The target is an insect protein containing an immunoglobulin-like domain. The binding site runs across several of its β-strands, where aromatic side chains lie among mostly acidic ones, and extends onto neighbouring loops and a helix.

Target sequence: MRNHQLPPEGKWNNPEAAKYYTHSSGAKIIKSSHFDLEYILGHKINFICVATGSPRPEITWFKDGVELYAHSNFQIHEWYQSKEKIKSKMEIDPATQMDAGIYECYADNKYAVDKRTFRTDFVTNFD

The starting design is a helical minibinder of 63 residues: MSEFDRFSRLYFAIVDGEISAESFARARDAAERAMRSAEREGNGDEIRIVRLKLRILRKLAAQ

A model of the two together, with the target as the first chain:
Amino acid sequence: MRNHQLPPEGKWNNPEAAKYYTHSSGAKIIKSSHFDLEYILGHKINFICVATGSPRPEITWFKDGVELYAHSNFQIHEWYQSKEKIKSKMEIDPATQMDAGIYECYADNKYAVDKRTFRTDFVTNFD
Amino acid sequence: MSEFDRFSRLYFAIVDGEISAESFARARDAAERAMRSAEREGNGDEIRIVRLKLRILRKLAAQ
């Protein structure tokens, strides 16, 4: 199957970056959470990315440009759904004001990189 | 040619072959230059791409 992976909007318009999208087996995100997400303080936030590729991609999570690792309020779950497919869920529970920001998931294998970006903020008009 | 382009050319030249200690060291040095250049330009995507690709090369070199 030919993967039609586009560069992230506004970031990858040079020819050398385009090489990461030309391989049919390259990592491609096929499903993700909505790019604009509001949350309620104290509740749970979930982010999901599903990617395919051969070899099976790895998914890496970032917040505001910094790679995220699992810790007390923050969990990363992964499922190898097939030889070529991975699902990752990033879960924050409970969510605080500090969790607002720009989140990204990157899916990569040796042939390509793909990403999704999530703008995340809490609702301030809470009755 | 940008430092990101220099890294990318090196990456694709070696990723499908056997990666020696010398070729990995060259890729690491090129990656460091590309990330510094991208940082100066505010290009976070290039920084993350280069970091992820260097991580792949490190894993392959350890095989």
């Amino acid at each position: 199957m030919r993967n039609h992976q586009l560069p992230p909007e506004g970031k990858w318009n040079n020819p050398e970056a385009a090489k990461y999208y030309t391989h049919s087996s390259g990592a491609k995100i096929i499903k993700s959470s909505h790019f604009d997400l509001e949350y309620i303080l104290g509740h749970k936030i979930n982010f999901i990315c599903v990617a395919t590729g051969s070899p099976r991609p790895e998914i890496t999570w970032f917040k505001d440009g910094v790679e995220l690792y699992a810790h007390s309020n923050f969990q990363i779950h992964e499922w190898y759904q097939s030889k070529e497919k991975i699902k990752s869920k990033m879960e924050i529970d409970p969510a605080t004001q500090m969790d607002a920001g720009i989140y990204e998931c990157y899916a990569d294998n040796k042939y390509a990189v793909d990403k999704r970006t999530f703008r995340t903020d809490f609702v301030t008009n809470f009755d | 040619m940008s430092e990101f382009d220099r890294f990318s050319r090196l990456y694709f030249a070696i990723v499908d072959g056997e990666i020696s200690a010398e070729s990995f060291a060259r890729a690491r040095d090129a990656a460091e230059r590309a990330m510094r250049s991208a940082e100066r330009e505010g290009n976070g995507d290039e920084i993350r791409i280069v970091r992820l690709k260097l991580r792949i090369l490190r894993k392959l070199a350890a095989q």

All structures and outcomes here are computed, so statements about binding describe the quality of a predicted interface and have not been tested by experiment.

At the start, binder helix 3 lies along the strands, with Leu52 against target Thr60, Tyr106 and Asp108. Binder Arg48, Arg55 and Lys59 form salt bridges with target Glu104, Glu67 and Glu58, respectively. Binder helix 1 meets target Glu16, Tyr20 and the loop carrying Lys110. Each mutant is compared with the parent sequence, meaning the best binder design up to that point.

Mutant 1 changes Tyr11 to Phe and Glu46 to Asp, and predicted affinity falls sharply. In the parent sequence, Tyr11 on helix 1 hydrogen-bonds to the backbone of target Lys110, while Glu46 on helix 3 has no stable contact. The mutant cannot be placed reliably on the target. Loss of the tyrosine hydroxyl is a plausible cause, although aspartate also favors helices less than glutamate does, and the two effects are not separated.

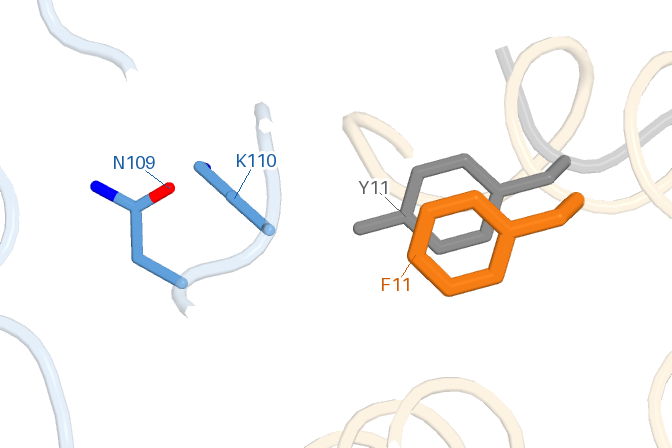
Binder Tyr11 to Phe, with the old side chain in gray, the new one in orange, and target Asn109 and Lys110 in blue. Throughout, dashed lines are the polar contacts of just the one model drawn; the discussion ignores those that don't recur across predictions.

Mutant 2 combines Tyr11 to His, Asp45 to Thr and Lys59 to Arg, leaving predicted affinity about level. His11 retains the backbone hydrogen bond and Arg59 the salt bridge to target Glu58. Thr45, on helix 3, removes a negative charge near target Glu104 but gives up the hydrogen bond to Tyr106 and the salt bridge to Lys115. The binder shifts, with helix 1 gaining contact with target Tyr111 and losing polar links to Glu16 and Tyr20. Gains and losses may cancel, and the parent sequence is retained.

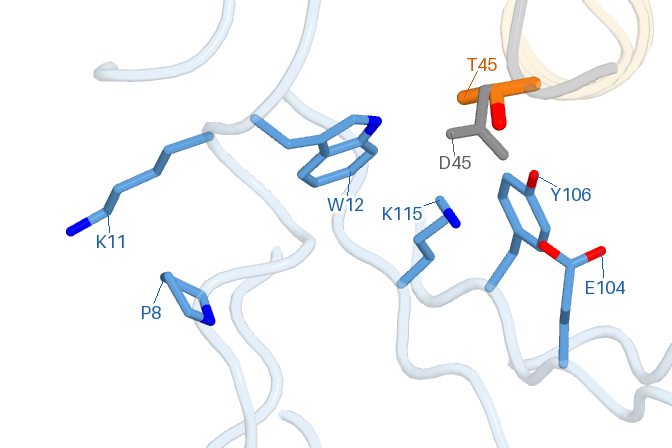
Binder Asp45 to Thr, with target Trp12, Glu104, Tyr106 and Lys115.

In mutant 3, Arg55 to Tyr brings a large fall in predicted affinity. Arg55 on helix 3 pairs with target Glu67, and with tyrosine in its place no dependable binding arrangement emerges. The result suggests that this acidic part of the site needs a long, positively charged partner.

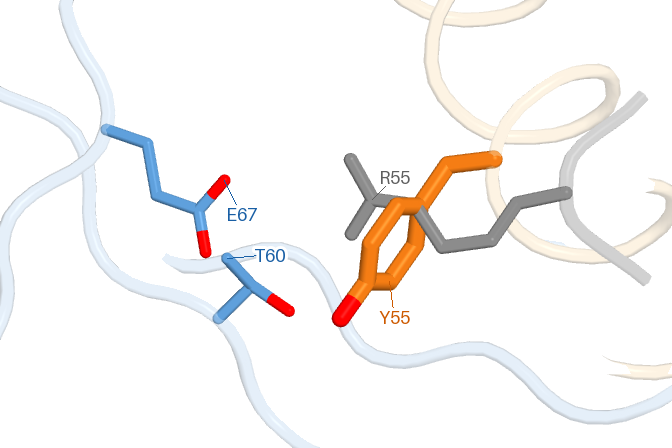
Binder Arg55 to Tyr, with target Thr60 and Glu67.

Mutant 4 carries Asp45 to Thr, Glu46 to Leu and Ile49 to Thr, and its predicted affinity rises. Thr45 hydrogen-bonds to target Lys115 without placing a like charge beside Glu104. Thr49 still touches target Val113 but does not reach Trp12 or Tyr20 as isoleucine does, and Leu46 stays off the interface. Helix 1 loses some contacts, including the salt bridge from Asp16 to target Lys110. Shedding negative charge near an acidic surface may explain the gain, but no single mutation can be credited. All three enter the parent sequence.

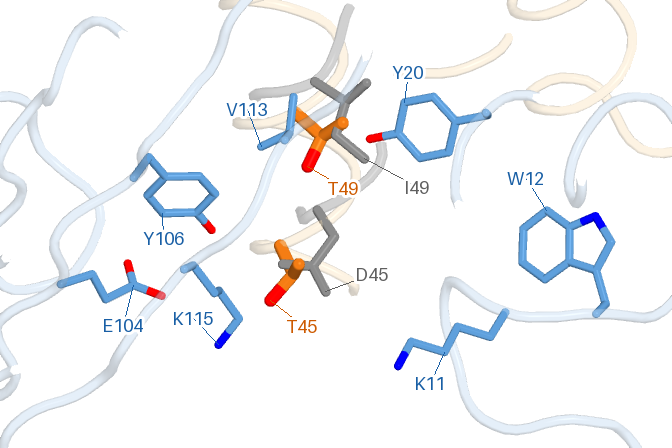
Binder Asp45 to Thr and Ile49 to Thr, with target Trp12, Tyr20, Glu104, Tyr106, Val113 and Lys115.

With Phe4 to Met and Leu52 to Asn in mutant 5, predicted affinity falls steeply. In the parent sequence, Phe4 on helix 1 now rests on target Trp12, and Leu52 covers target Tyr106 and Asp108. The mutant yields no credible complex. Burying a polar amide in the middle of the interface is probably costly, though the lost aromatic ring may also matter.

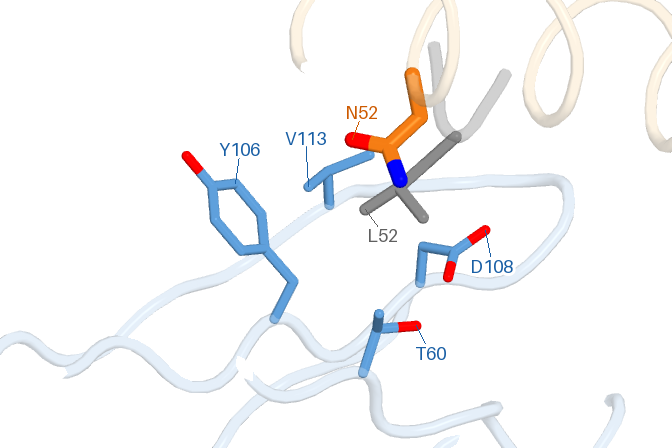
Binder Leu52 to Asn, with target Thr60, Tyr106, Asp108 and Val113.

Mutant 6 changes Ile56 to Arg, and predicted affinity rises. Isoleucine at this helix 3 position lies against target Asn109 and Lys110. Arginine preserves that packing and adds both a salt bridge to target Asp108 and a hydrogen bond to its backbone. As the binder shifts, Leu52 gains contact with target Thr60 and Val15 leaves target Lys110. The arginine stem appears to do the work of isoleucine while its charged tip engages a nearby acid. Arg56 is carried forward.

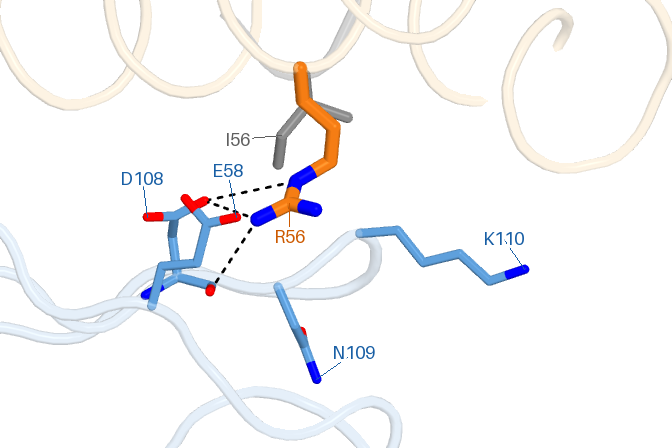
Binder Ile56 to Arg, with target Glu58, Asp108, Asn109 and Lys110.

Arg48 to Met, in mutant 7, makes predicted affinity fall a long way. Arg48 on helix 3 lies over target Phe62, Gly65 and Tyr106, forming a salt bridge with Glu104 and a hydrogen bond with Tyr106. Methionine still touches both rings but makes neither polar interaction, and binder Leu52 loses target Thr60. Hydrophobic contact alone therefore seems insufficient here.

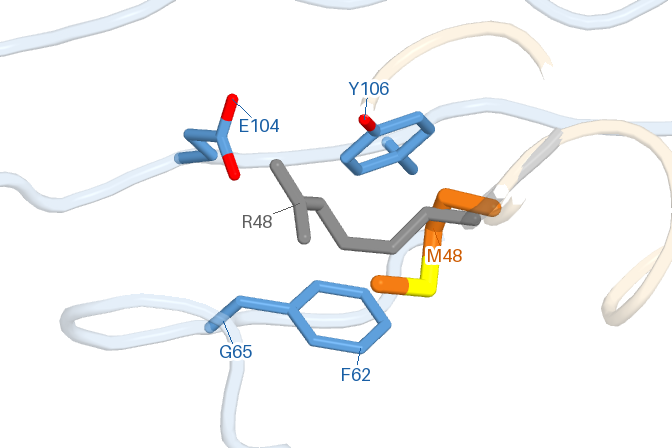
Binder Arg48 to Met, with target Phe62, Gly65, Glu104 and Tyr106.

Mutant 8, Glu41 to Asp, has essentially unchanged predicted affinity. Neither residue at this helix 2 position makes a lasting contact with the target, and the charge is conserved. The mutation is not adopted.

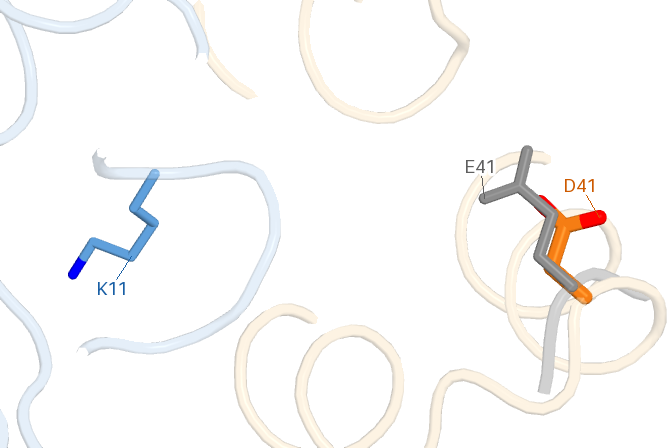
Binder Glu41 to Asp, with target Lys11.

Mutant 9 pairs Phe4 to Ser with Thr49 to Trp, and predicted affinity falls. Ser4 loses the contact that phenylalanine makes with target Trp12. Trp49, despite its size, touches only target Val113, as threonine does, and the binder moves. The cost could come from lost packing on helix 1, added bulk on helix 3, or both.

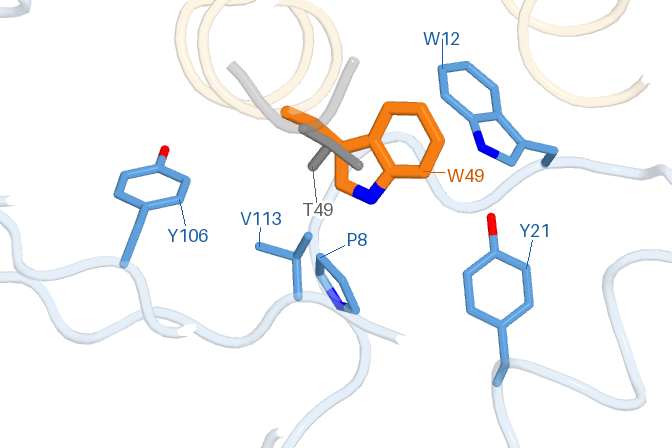
Binder Thr49 to Trp, with target Trp12, Tyr21, Tyr106 and Val113.

For mutant 10, with Thr45 to Ile and Lys53 to Arg, predicted affinity falls greatly. In the parent sequence, Thr45 sits against target Lys115, while Lys53 on helix 3 touches target Val113 and hydrogen-bonds to the Asn109 backbone. The mutant has no reliable placement, so its contacts cannot explain the result. Isoleucine lacks a hydroxyl and arginine has a broader head than lysine, and either might fit poorly.

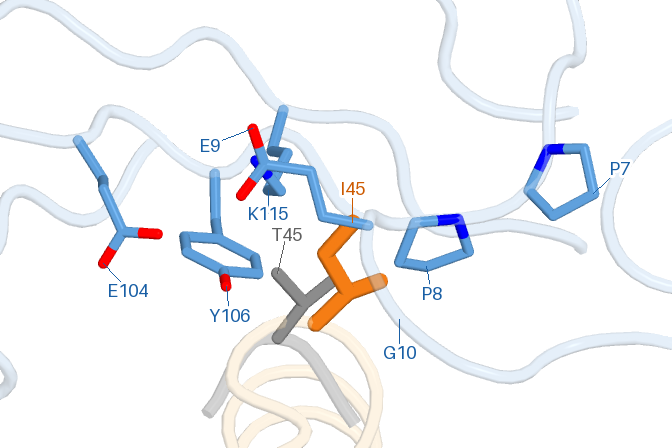
Binder Thr45 to Ile, overlaid on the pose of the parent sequence, with target Pro8, Gly10, Glu104, Tyr106 and Lys115.

Mutant 11 changes Arg56 to Asp, and predicted affinity falls sharply. The salt bridge and backbone hydrogen bond to target Asp108 disappear, along with packing against Asn109 and Lys110. The binder shifts, and Asp56 places a negative charge close to target Asp108, which probably adds repulsion to these losses.

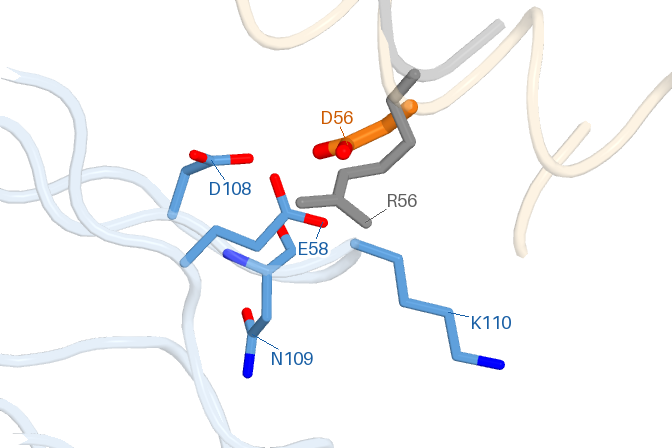
Binder Arg56 to Asp, with target Glu58, Asp108, Asn109 and Lys110.

In mutant 12, Arg56 to Asn, predicted affinity also falls, though less than with aspartate. Asn56 hydrogen-bonds to target Asp108 but lacks the salt bridge and loop packing, and the shifted binder brings Val15 back against target Lys110. The series at position 56 suggests that positive charge with reach is preferred, neutral residues are tolerated, and an acid is strongly disfavored. Arg56 stays.

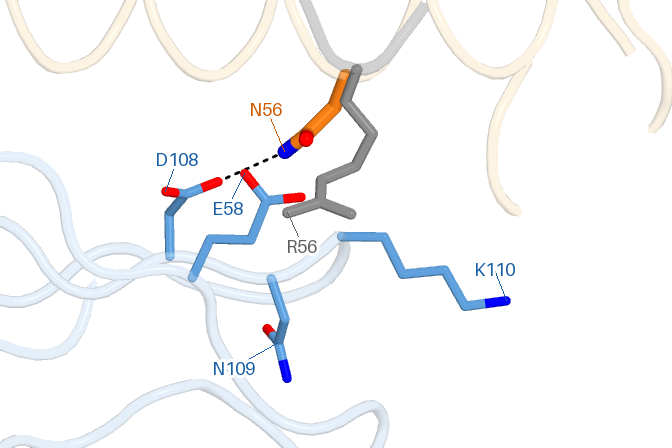
Binder Arg56 to Asn, with target Glu58, Asp108, Asn109 and Lys110.

Mutant 13 introduces Arg9 to Lys and Arg51 to Tyr, giving a rise in predicted affinity. Arg9 on helix 1 has no stable contact in the current parent sequence, whereas Lys9 forms a salt bridge with target Glu16. On helix 3, Arg51 only grazes target Gly65, but Tyr51 lies against target Phe62 and hydrogen-bonds to Glu67. The binder also shifts, letting Arg55 add a salt bridge to target Glu58 and a hydrogen bond to Thr60. Tyrosine seems well matched to a patch with a ring beside an acid, although its contribution cannot be separated from that of Lys9. Both join the parent sequence.

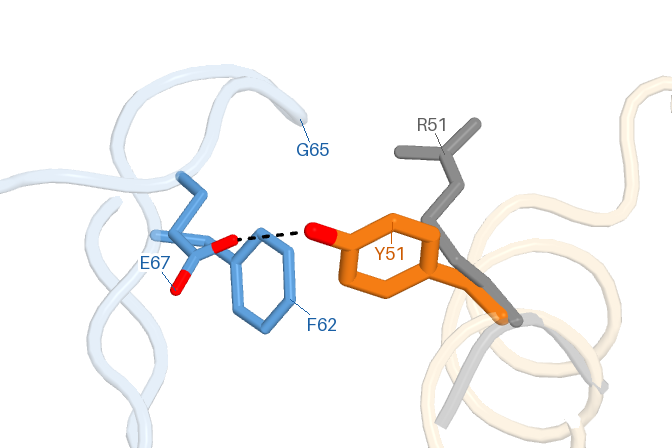
Binder Arg51 to Tyr, with target Phe62, Gly65 and Glu67.

Mutant 14 combines Phe12 to Tyr, Arg48 to His and Arg55 to Ile, and predicted affinity falls far below that of the parent sequence. Before mutation, Phe12 touches target Tyr111, and the arginines engage target Glu104, Glu58 and Glu67. Afterwards, no convincing complex is found. Loss of the arginines is the likely cause, since replacing either alone is very costly in mutants 3 and 7. The effect of Tyr12 is unresolved.

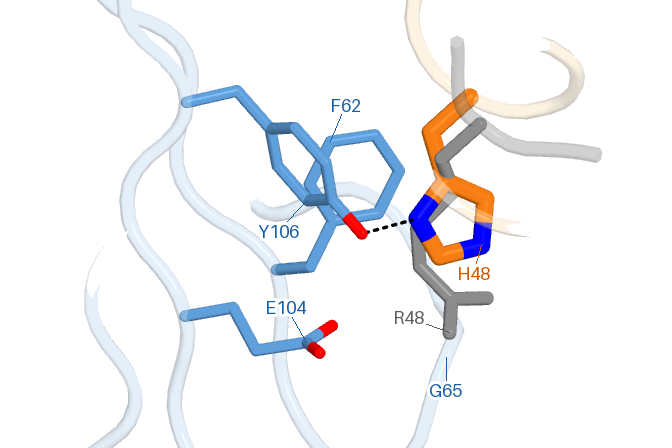
Binder Arg48 to His, with target Phe62, Gly65, Glu104 and Tyr106.

With Phe12 to Thr alone, in mutant 15, predicted affinity falls. Phenylalanine reaches from helix 1 to target Tyr111, whereas the short threonine makes no persistent contact. This aromatic packing appears to contribute even though it lies outside the main helix 3 surface.

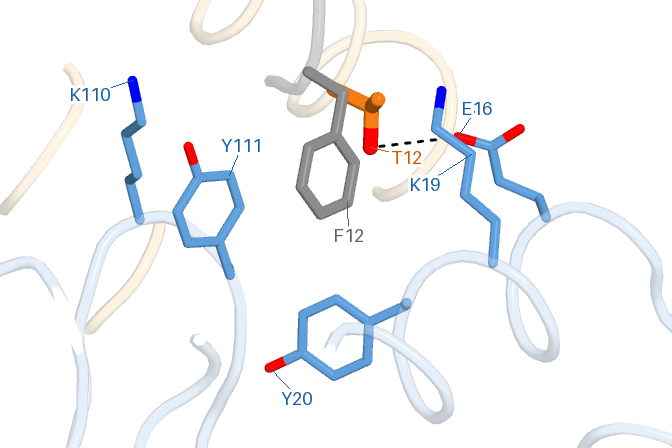
Binder Phe12 to Thr, with target Glu16, Lys19, Tyr20, Lys110 and Tyr111.

Mutant 16 carries Phe12 to His, Arg48 to Ala and Tyr51 to Gln, and the fall in predicted affinity is large. His12 exchanges target Tyr111 for packing and a backbone hydrogen bond at Tyr20. Ala48 still touches target Phe62 and Tyr106 but loses the polar interactions, while Gln51 merely brushes target Phe62 and has no bond to Glu67. In the shifted complex, binder Val15 meets target Lys110 and Tyr111, but binder Arg55 loses target Glu58 and Thr60. The new helix 1 contacts apparently cannot offset the disrupted polar network on helix 3.

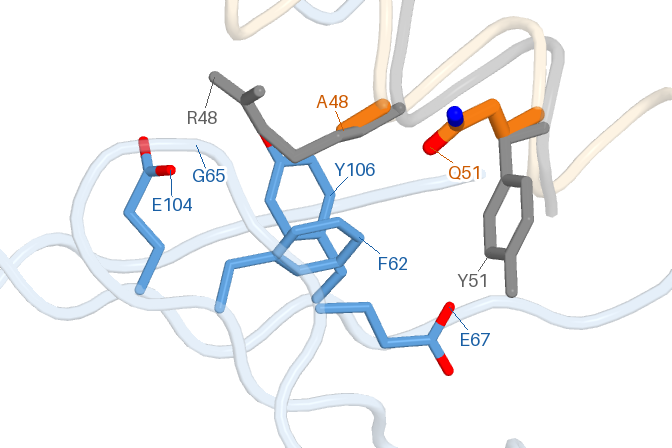
Binder Arg48 to Ala and Tyr51 to Gln, with target Phe62, Gly65, Glu67, Glu104 and Tyr106.

Mutant 17 changes Thr45 to Trp and Thr49 to Tyr, and predicted affinity falls. Trp45 spreads over target Gly10, Tyr106 and Lys115 but loses the hydrogen bond to Lys115, and Tyr49 finds no partner beyond target Val113. The binder shifts, and Lys53 regains its hydrogen bond to the backbone of target Asn109. The contacts do not clearly explain the fall, although large rings may disturb how helix 3 sits. Neither mutation is kept.

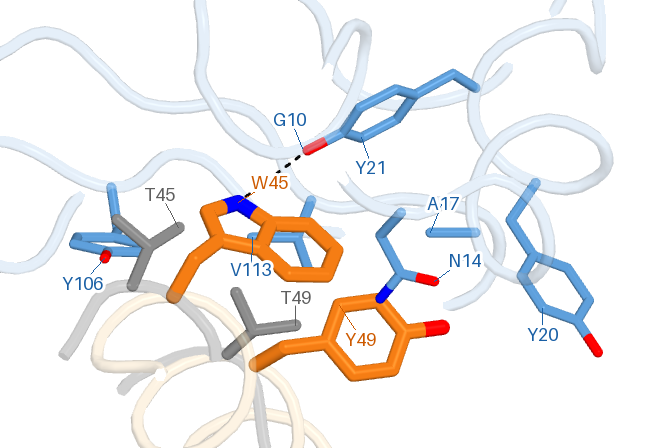
Binder Thr45 to Trp and Thr49 to Tyr, with target Gly10, Tyr20, Tyr21, Tyr106 and Val113.

The best design overall is mutant 13, which accumulates Arg9 to Lys, Asp45 to Thr, Glu46 to Leu, Ile49 to Thr, Arg51 to Tyr and Ile56 to Arg. Its interface is modelled with confidence, and its predicted affinity is far above that of the starting design.

Final sequence: MSEFDRFSKLYFAIVDGEISAESFARARDAAERAMRSAEREGNGTLIRTVYLKLRRLRKLAAQ

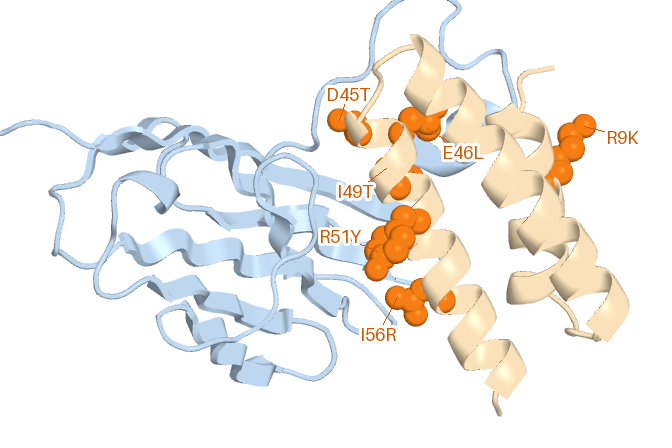
The whole final complex, with the target in pale blue, the binder in pale orange, and side chains that differ from the start as orange spheres.

Against this target, the predictions favor a helix that presents long, basic side chains to the acids of the strand surface. Binder Arg48 serves target Glu104 and Tyr106, Arg55 serves target Glu58 and Glu67, and Arg56 serves target Asp108. Single mutations support each of these arginines, while either lysine or arginine at binder position 59 can reach target Glu58. Among these charges, the favored design places hydrophobic Leu52 on target Thr60 and Tyr106, Tyr51 by target Phe62 and Glu67, Lys53 on target Val113, and small, neutral threonines at positions 45 and 49, although the evidence for these comes from combined mutations.

On binder helix 1, the predictions favor phenylalanine at position 12 against target Tyr111 and, less certainly, a hydrogen-bond donor at position 11 for the target Lys110 backbone and lysine at position 9 for target Glu16. They disfavor an acid facing target Asp108 and the neutral replacements tried for the central arginines, even where packing survives. More tentatively, they also disfavor a polar residue at binder position 52 and bulky aromatic rings at positions 45 and 49.